Side-chain changes in a nanobody against a Wolinella thioredoxin-like protein

A tryptophan on a β-strand, with helices and loops nearby, is the landmark of this site on the thioredoxin-like fold domain-containing protein of Wolinella succinogenes. All structures and binding effects described here were computed, not measured.

Target sequence: MIPAVFWLRFYLKKPKGERMRALKVGLFIGLFWLGSALWGGAFEDSLAMAKAQNKPLVVMVSSRACPYCIRTHKQVLSRPSIQKALEGKIWLEVNRDEERLAEAIETRFVPSFFYFSPAGELLGERLGYQLPEAFLEFLLDP

Starting nanobody: EVQLVESGGGVVQPGGSLRLSCVASRINFDRATIAWYRQTPGNQRDWLATIDPFGTTYYADSVKGRFTVSRDNAKNTVYLQMNSLRPEDTALYYCRDLFYSYWGQGTLVTVSS

Predicted starting complex, target first:
């Protein structure tokens, strides 16, 4: 919504040197609103990226106030072995309060981790905080 | 409140270069995955490039080899270096924090003779 409205206002307020194509602007307004209504969230975009890149997607489900999510970053994701295991995989951390995931994905526990194939098939999940060794196993054999 | 501010857009000739900036505030930038998109009137937003918290980058085929995304965590900033620009790269460019579903106002890039 906001990007489509902003884009329309921007075109209407362009400098005199750029011609406004009024008929196309009217058509684009309608198409923008339809397009904006069809766009998914960060998770759906990341699934599309995973498919396009032919890479797995690893999702961490988090929230704004999550001490174990902070611990995960400081004590797990900071490990060189974990960062190495994440190479070649798309990484996404989502806020469960701002992102709608598939209904089959449990989001009541944070952090939680989900491993998707490039085709978007859920291959594995881990609910709750994971020690570095357990998380490494998850990344290597989900 | 999360804010992402794009800048660095402008008018360039075909074959030229621009560097876009995305400055983030009120997010935990060290954990952020930031993506660049572009949009023209009447079209959906096209994903261009992503950089994750570990510095790993991904590119759409349409820009691979011409665009480079990078980050400077000390400045809470992600950059999009755009080289070998073409007229079809003319668009409104957005950055997005994939943890928050928030879009800025974007920065306009015009590639024309």
């Amino acid at each position: 919504m906001i990007p489509a409205v902003f884009w329309l206002r921007f075109y209407l307020k362009k400098p005199k040197g750029e011609r406004m194509r009024a008929l196309k602007v009217g058509l684009f307004i309608g198409l923008f609103w339809l397009g904006s209504a069809l766009w998914g969230g960060a998770f759906e975009d990341s699934l599309a990226m995973a498919k396009a890149q032919n890479k797995p997607l690893v999702v961490m489900v988090s929230s704004r106030a999550c001490p174990y999510c902070i611990r995960t970053h400081k004590q797990v994701l900071s490990r060189p072995s974990i960062q190495k295991a994440l190479e070649g995989k798309i990484w996404l951390e989502v806020n469960r309060d701002e992102e709608r995931l598939a209904e089959a994905i449990e989001t009541r526990f944070v952090p939680s981790f989900f491993y998707f194939s490039p085709a978007g098939e859920l291959l594995g999940e881990r609910l709750g905080y994971q020690l570095p060794e357990a998380f490494l196993e998850f990344l290597l054999d989900p | 409140e999360v804010q992402l501010v794009e800048s660095g857009g402008g008018v360039v000739q075909p074959g030229g270069s621009l560097r876009l900036s995305c400055v983030a505030s009120r997010i935990n930038f060290d954990r952020a995955t930031i993506a660049w998109y572009r949009q023209t009137p009447g079209n959906q937003r096209d994903w261009l490039a992503t950089i994750d918290p570990f510095g790993t980058t991904y590119y759409a085929d349409s820009v691979k080899g011409r665009f480079t995304v990078s980050r400077d965590n000390a400045k809470n900033t992600v950059y999009l270096q755009m080289n070998s620009l073409r007229p079809e790269d003319t668009a409104l460019y957005y950055c997005r924090d994939l943890f928050y579903s928030y879009w800025g106002q974007g920065t306009l890039v015009t590639v024309s003779s």

Numbering is sequential along each chain and follows no antibody scheme. In the starting model, the binder's CDR2 residues P53 and F54 lay against that tryptophan, W91. CDR3 covered target residues L92 to N95, CDR1 reached the target's H73, and the framework met its W39, D45 and M49. Each candidate was made from the best binder so far, called the baseline.

Candidate 1. With L to V at position 98, predicted binding was greatly diminished. This CDR3 leucine had rested against the target's A42, on a helix, and L92, on a strand; with valine, the binder could not be placed reliably. Valine is shorter and branches next to the backbone, which may fit that space poorly.

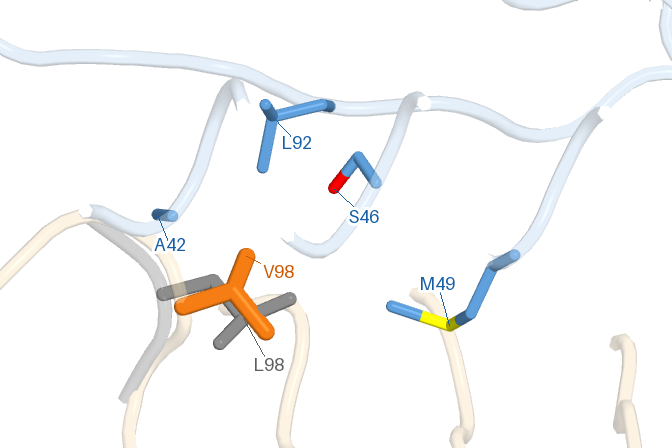
L to V at position 98, overlaid on the baseline pose, with the old side chain gray, the new one orange, and target A42, S46, M49 and L92 blue. Here and below, any dashes link polar atoms that lie close in one sampled model; the text goes by what most predictions agree on, which may be fewer bonds.

Candidate 2. Against the baseline, T to D at position 50 ranked far lower for predicted binding. The CDR2 threonine had only grazed the target's M49, yet aspartate left no convincing complex. A charge beside that nonpolar side chain may have been costly to bury.

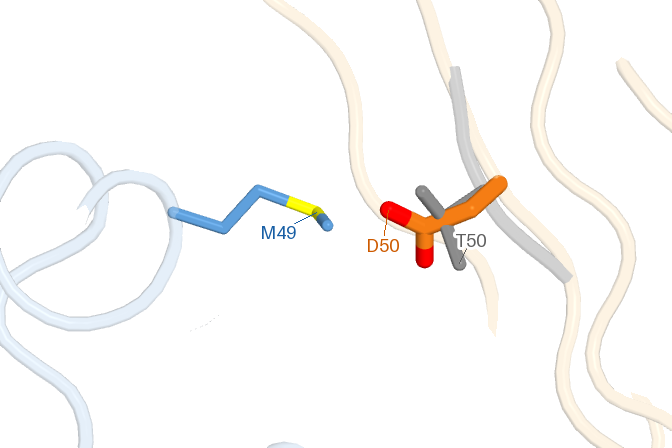
T to D at position 50, overlaid on the baseline pose, with target M49.

Candidate 3. The variant with L to R at position 98 was predicted to underperform the baseline by a wide margin. Leucine's fit against target A42 and L92 gave way to an uncertain binding mode, plausibly because a long, charged side chain suits neither nonpolar partner.

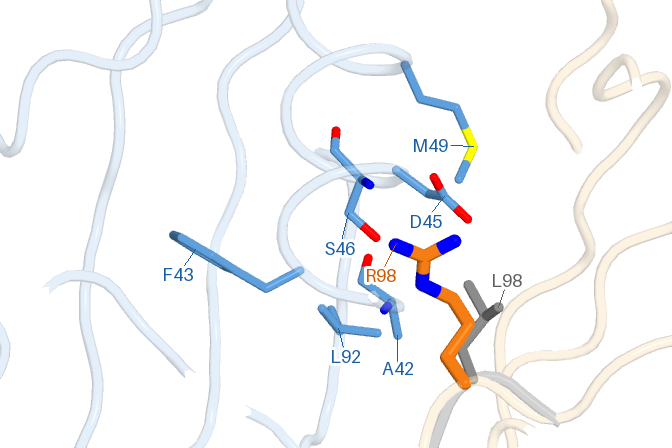
L to R at position 98, overlaid on the baseline pose, with target A42, F43, D45, S46, M49 and L92.

Candidate 4. After Y to H at position 59, affinity was expected to stay about level. The CDR2 tyrosine's backbone hydrogen bond to target Q53 dwindled to a glancing contact. As the binder shifted, its T50 settled against target M49 and its R96 hydrogen-bonded to the backbone of target G40, perhaps compensating. The change was not kept.

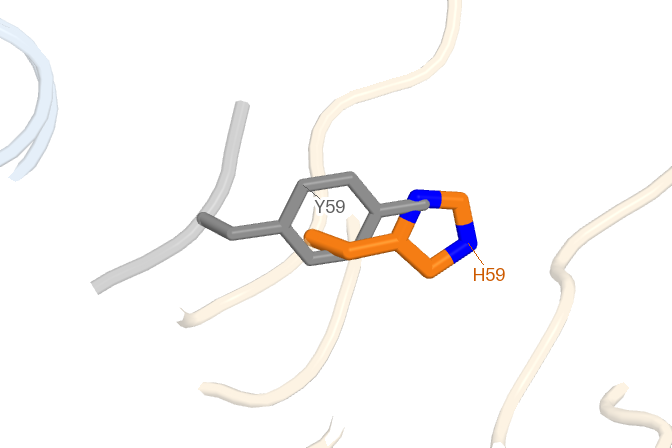
Y to H at position 59, with no target residue near enough to draw.

Candidate 5. Changing P to G at position 53 sharply weakened predicted binding. Proline had lain against the target's W91, and the glycine variant had no dependable placement. Glycine removes the ring and loosens the backbone, and either could have unsettled CDR2.

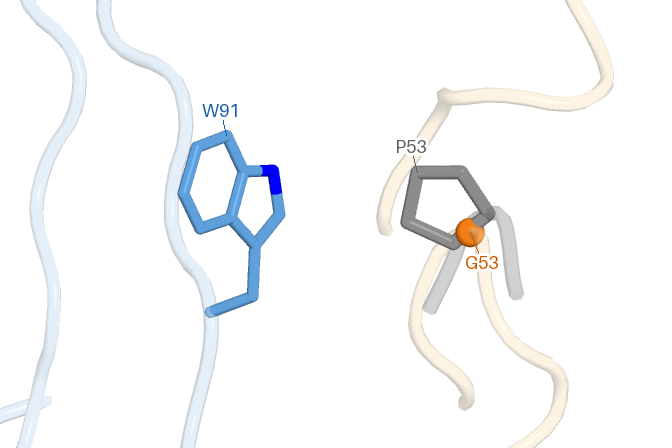
P to G at position 53, with target W91.

Candidate 6. Compared with the baseline, N to Y at position 28 ranked higher for predicted binding. The CDR1 asparagine had made no consistent contact, whereas tyrosine just reached the target's helical I70 in a shifted pose. A ring suits that nonpolar neighbour, though so light a touch hardly explains the whole gain. This became the baseline.

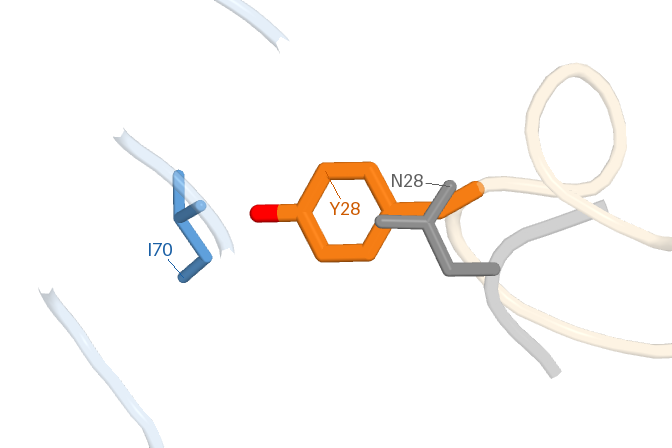
N to Y at position 28, with target I70.

Candidate 7. Modelled binding with F to Y at position 99 paralleled the baseline. The CDR3 phenylalanine had spanned target S62, S63, E93, V94 and N95; tyrosine kept the last three and hydrogen-bonded to S62. Binder S101 gained a hydrogen bond to target E99 while binder Y100 left target R64, apparently an even trade. Phenylalanine stayed.

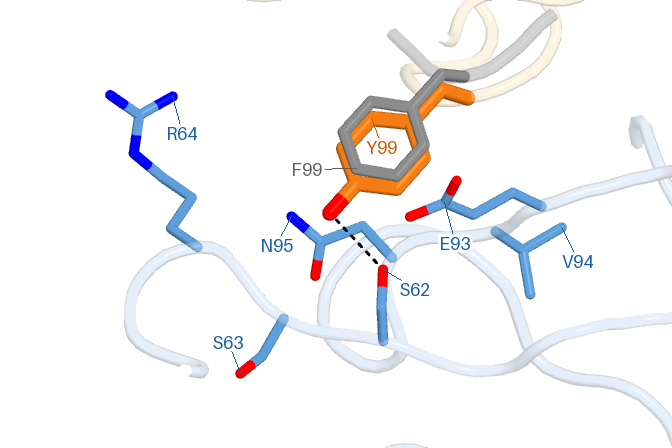
F to Y at position 99, with target S62, S63, R64, E93, V94 and N95.

Candidate 8. With F to L at position 99, computed affinity remained near the baseline's. Leucine gave up the target's two serines but held E93 and V94, and made a backbone-to-backbone hydrogen bond with N95. Binder Y100 moved from target R64 to N95 and E98, and binder T33 hydrogen-bonded to the backbone of target W91. The ring seemed dispensable, but the change was not adopted.

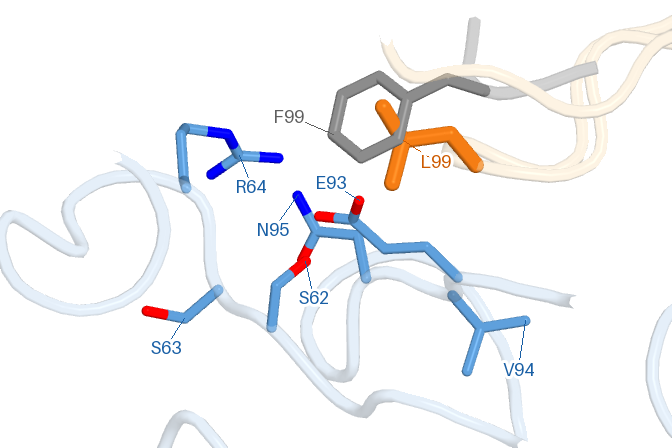
F to L at position 99, with target S62, S63, R64, E93, V94 and N95.

Candidate 9. Changing T to S at position 50 preserved predicted binding. Serine brushed target M49 as threonine had, suggesting that a small, neutral residue sufficed. The shifted binder lost the hydrogen bond from its Y59 backbone to target Q53 at no evident cost. Threonine was retained.

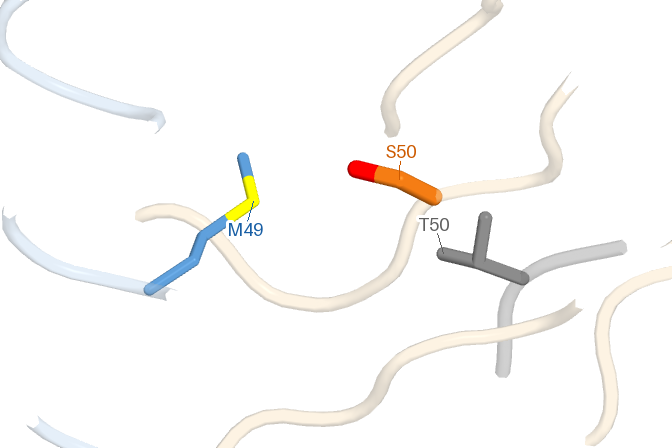
T to S at position 50, with target M49.

Candidate 10. Set against the baseline, F to E at position 99 ranked lower for predicted binding. Glutamate still met target V94 and N95 and hydrogen-bonded to the latter's backbone, but lost S62, S63 and E93. Binder Y100 traded target R64 for E98, and binder S101 bonded to the target's E99. Since leucine had been tolerated, repulsion from the target's acidic E93 seemed a likelier cause than the missing ring.

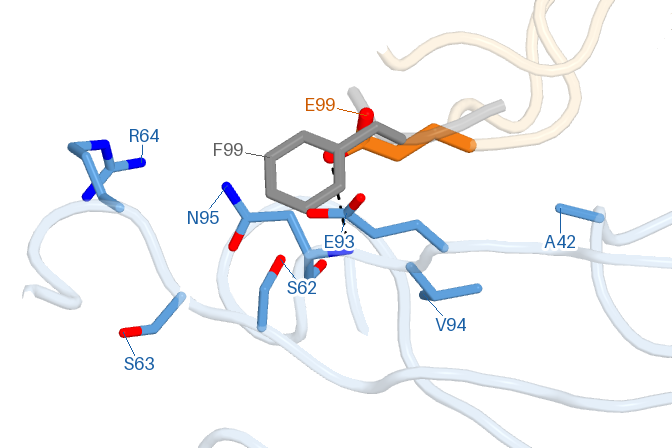
F to E at position 99, with target A42, S62, S63, R64, E93, V94 and N95.

Candidate 11. In modelled binding, Y to L at position 100 underperformed the baseline. The pose moved, but this CDR3 residue leaned on the target's R64 before and after, so the contacts leave the loss unexplained. One possibility is a cation–π attraction to arginine that leucine cannot supply.

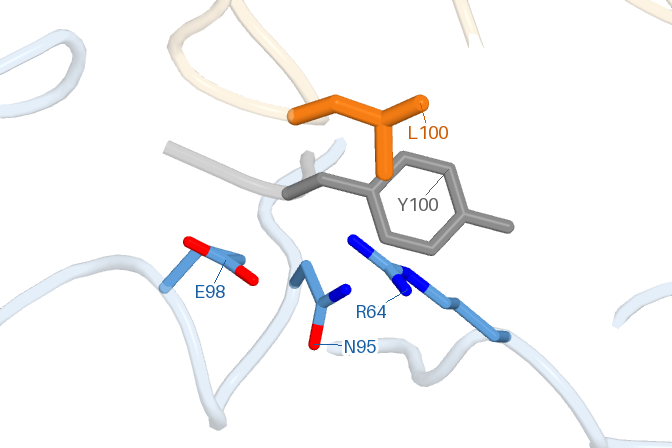
Y to L at position 100, with target R64, N95 and E98.

Candidate 12. With L to I at position 98, predicted affinity sank far below the baseline's. Where leucine had bridged target A42 and L92, its isomer yielded no trustworthy complex. Together with valine, this pointed to shape more than size, since both replacements branch at the β-carbon.

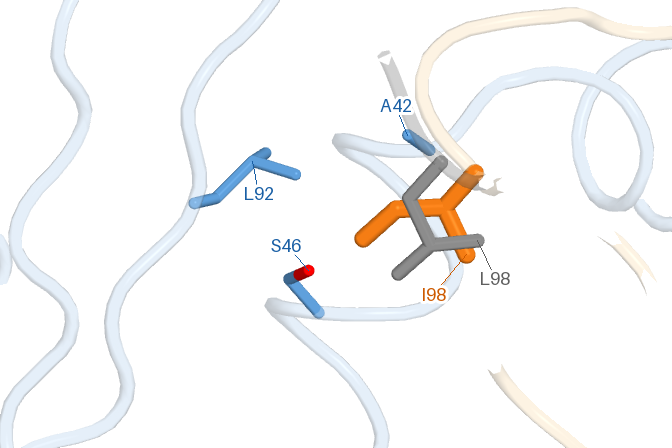
L to I at position 98, with target A42, S46 and L92.

Candidate 13. Changing S to K at position 101 left predicted binding much the same. The CDR3 serine had skimmed target E98 and E99; lysine lay along E98 and hydrogen-bonded to its backbone. No salt bridge appeared despite the opposite charges, and binder Y100 lost target R64, possibly cancelling any benefit. Serine stayed.

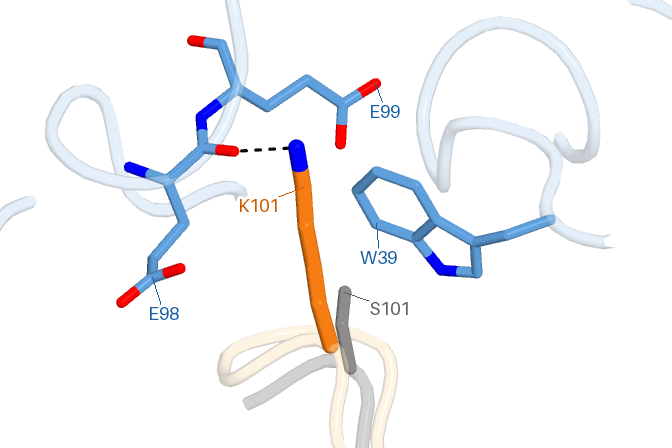
S to K at position 101, with target W39, E98 and E99.

Candidate 14. Benchmarked against the baseline, R to Y at position 31 ranked far higher for predicted binding. This CDR1 arginine had formed a salt bridge with target E93 in the starting model, but in the baseline it only rested on H73. Tyrosine covered both H73 and I70, and the shifted pose brought binder Y28 properly onto I70. The two rings probably gave this target helix a better nonpolar partner. The change was carried forward.

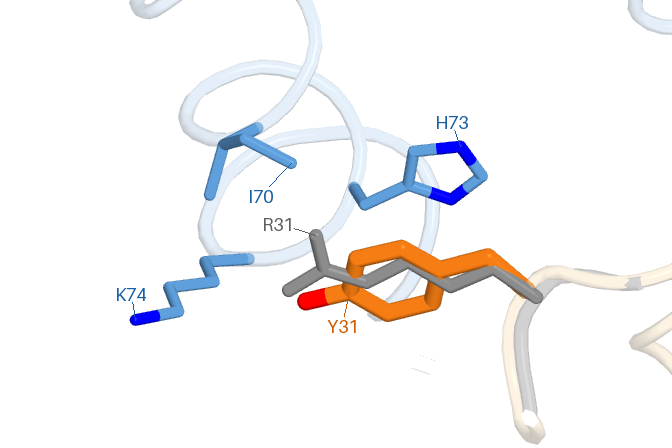
R to Y at position 31, with target I70, H73 and K74.

Candidate 15. With Y to D at position 28, modelled binding fell well short of the baseline, a large loss. Tyrosine had sat against target I70, but aspartate found no lasting partner. Binder Y31 also came off I70, and binder R96 lost its salt bridge to target D45, suggesting that the ring helped seat the whole nanobody.

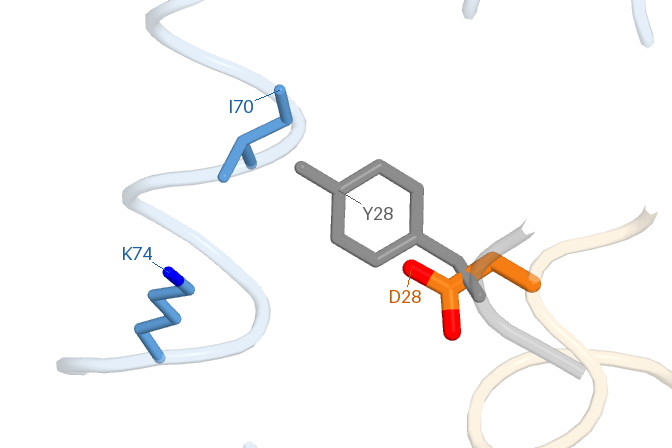
Y to D at position 28, with target I70 and K74.

Candidate 16. After L to Y at position 98, affinity was predicted to rise above the baseline's. Tyrosine kept leucine's partners, target A42 and L92. In the adjusted pose, binder F99 gained target R64, while binder Y59 lost its backbone hydrogen bond to target Q53. Like leucine, tyrosine is uncharged and unbranched at the β-carbon, and its ring may have filled the space more fully. This became the baseline.

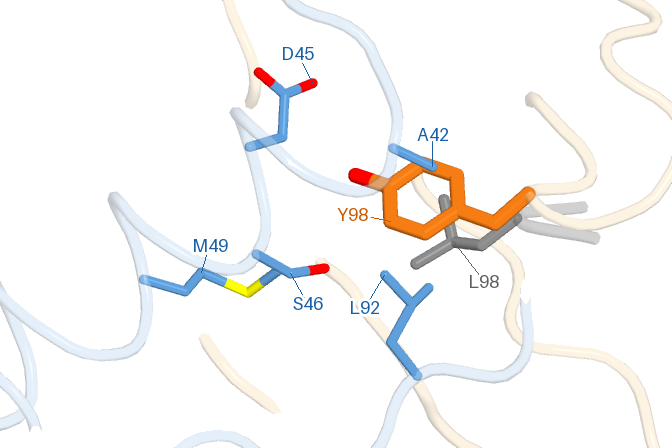
L to Y at position 98, with target A42, D45, S46, M49 and L92.

Candidate 17. With F to W at position 54, predicted binding was roughly maintained. Both rings met target L77, Q83, L86 and W91. Binder Y58 gained target K55 and binder S101 hydrogen-bonded to the backbone of target E98, but binder Y31 slipped off target I70. The patch apparently accepted extra bulk without rewarding it, and phenylalanine remained.

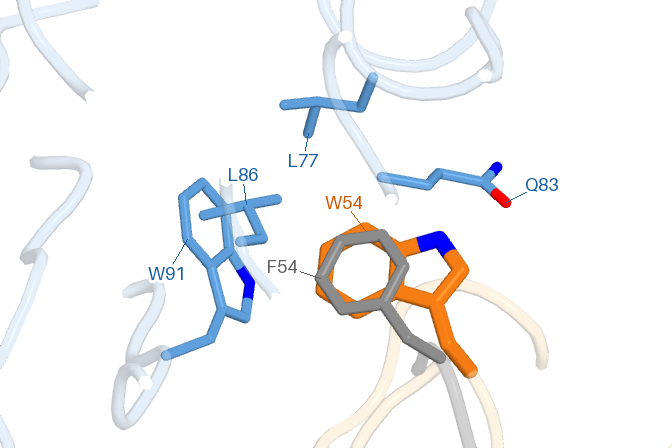
F to W at position 54, with target L77, Q83, L86 and W91.

Candidate 18. Relative to the baseline, T to W at position 33 ranked far lower for predicted binding. The CDR1 threonine had lightly touched target W91, and with tryptophan no credible binding mode emerged. There was probably too little room for an indole beside the target's strand.

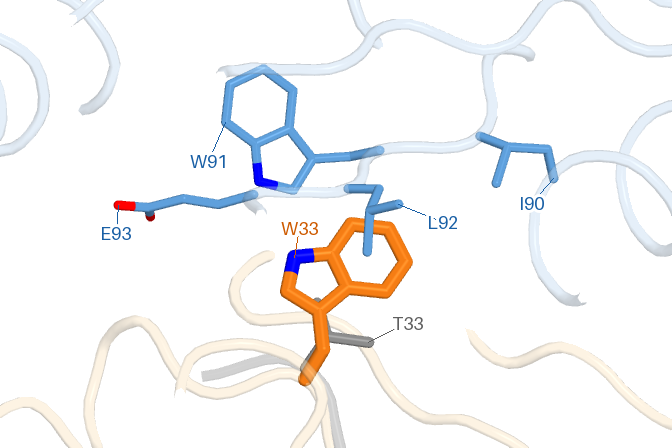
T to W at position 33, overlaid on the baseline pose, with target I90, W91, L92 and E93.

The best design was candidate 16, which combined N to Y at position 28, R to Y at position 31 and L to Y at position 98. Its interface was confidently modelled, and its predicted binding ranked far above that of the starting nanobody.

Final sequence: EVQLVESGGGVVQPGGSLRLSCVASRIYFDYATIAWYRQTPGNQRDWLATIDPFGTTYYADSVKGRFTVSRDNAKNTVYLQMNSLRPEDTALYYCRDYFYSYWGQGTLVTVSS

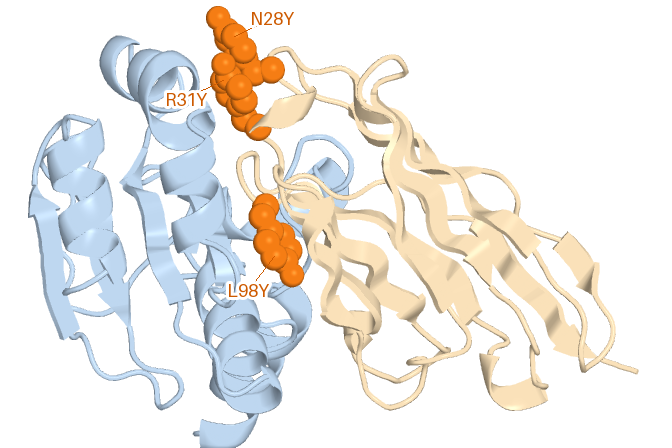
The final complex, with the target pale blue, the binder pale orange, and side chains that differ from the start as orange spheres.

For this target, the predictions favored mostly aromatic packing from all three binder loops. In CDR1, that meant tyrosines at 28 and 31 against the helix bearing target I70 and H73. In CDR2, it meant proline at 53 and phenylalanine or tryptophan at 54 around target W91. In CDR3, tyrosine ranked ahead of leucine at 98, between target A42 and L92. Phenylalanine, tyrosine or leucine served at 99, along target E93 to N95, and tyrosine was preferred to leucine at 100, beside target R64. Binder Y37 and R96 also engaged target D45, and binder W47 and Y58 met target M49, though those positions were never varied.

The predictions disfavored β-branched residues or arginine at 98, acidic residues at 28, 50 and 99, glycine at 53 and tryptophan at 33. They favored keeping 33 and 50 small and neutral: a residue that only grazes the target may still have little freedom to change.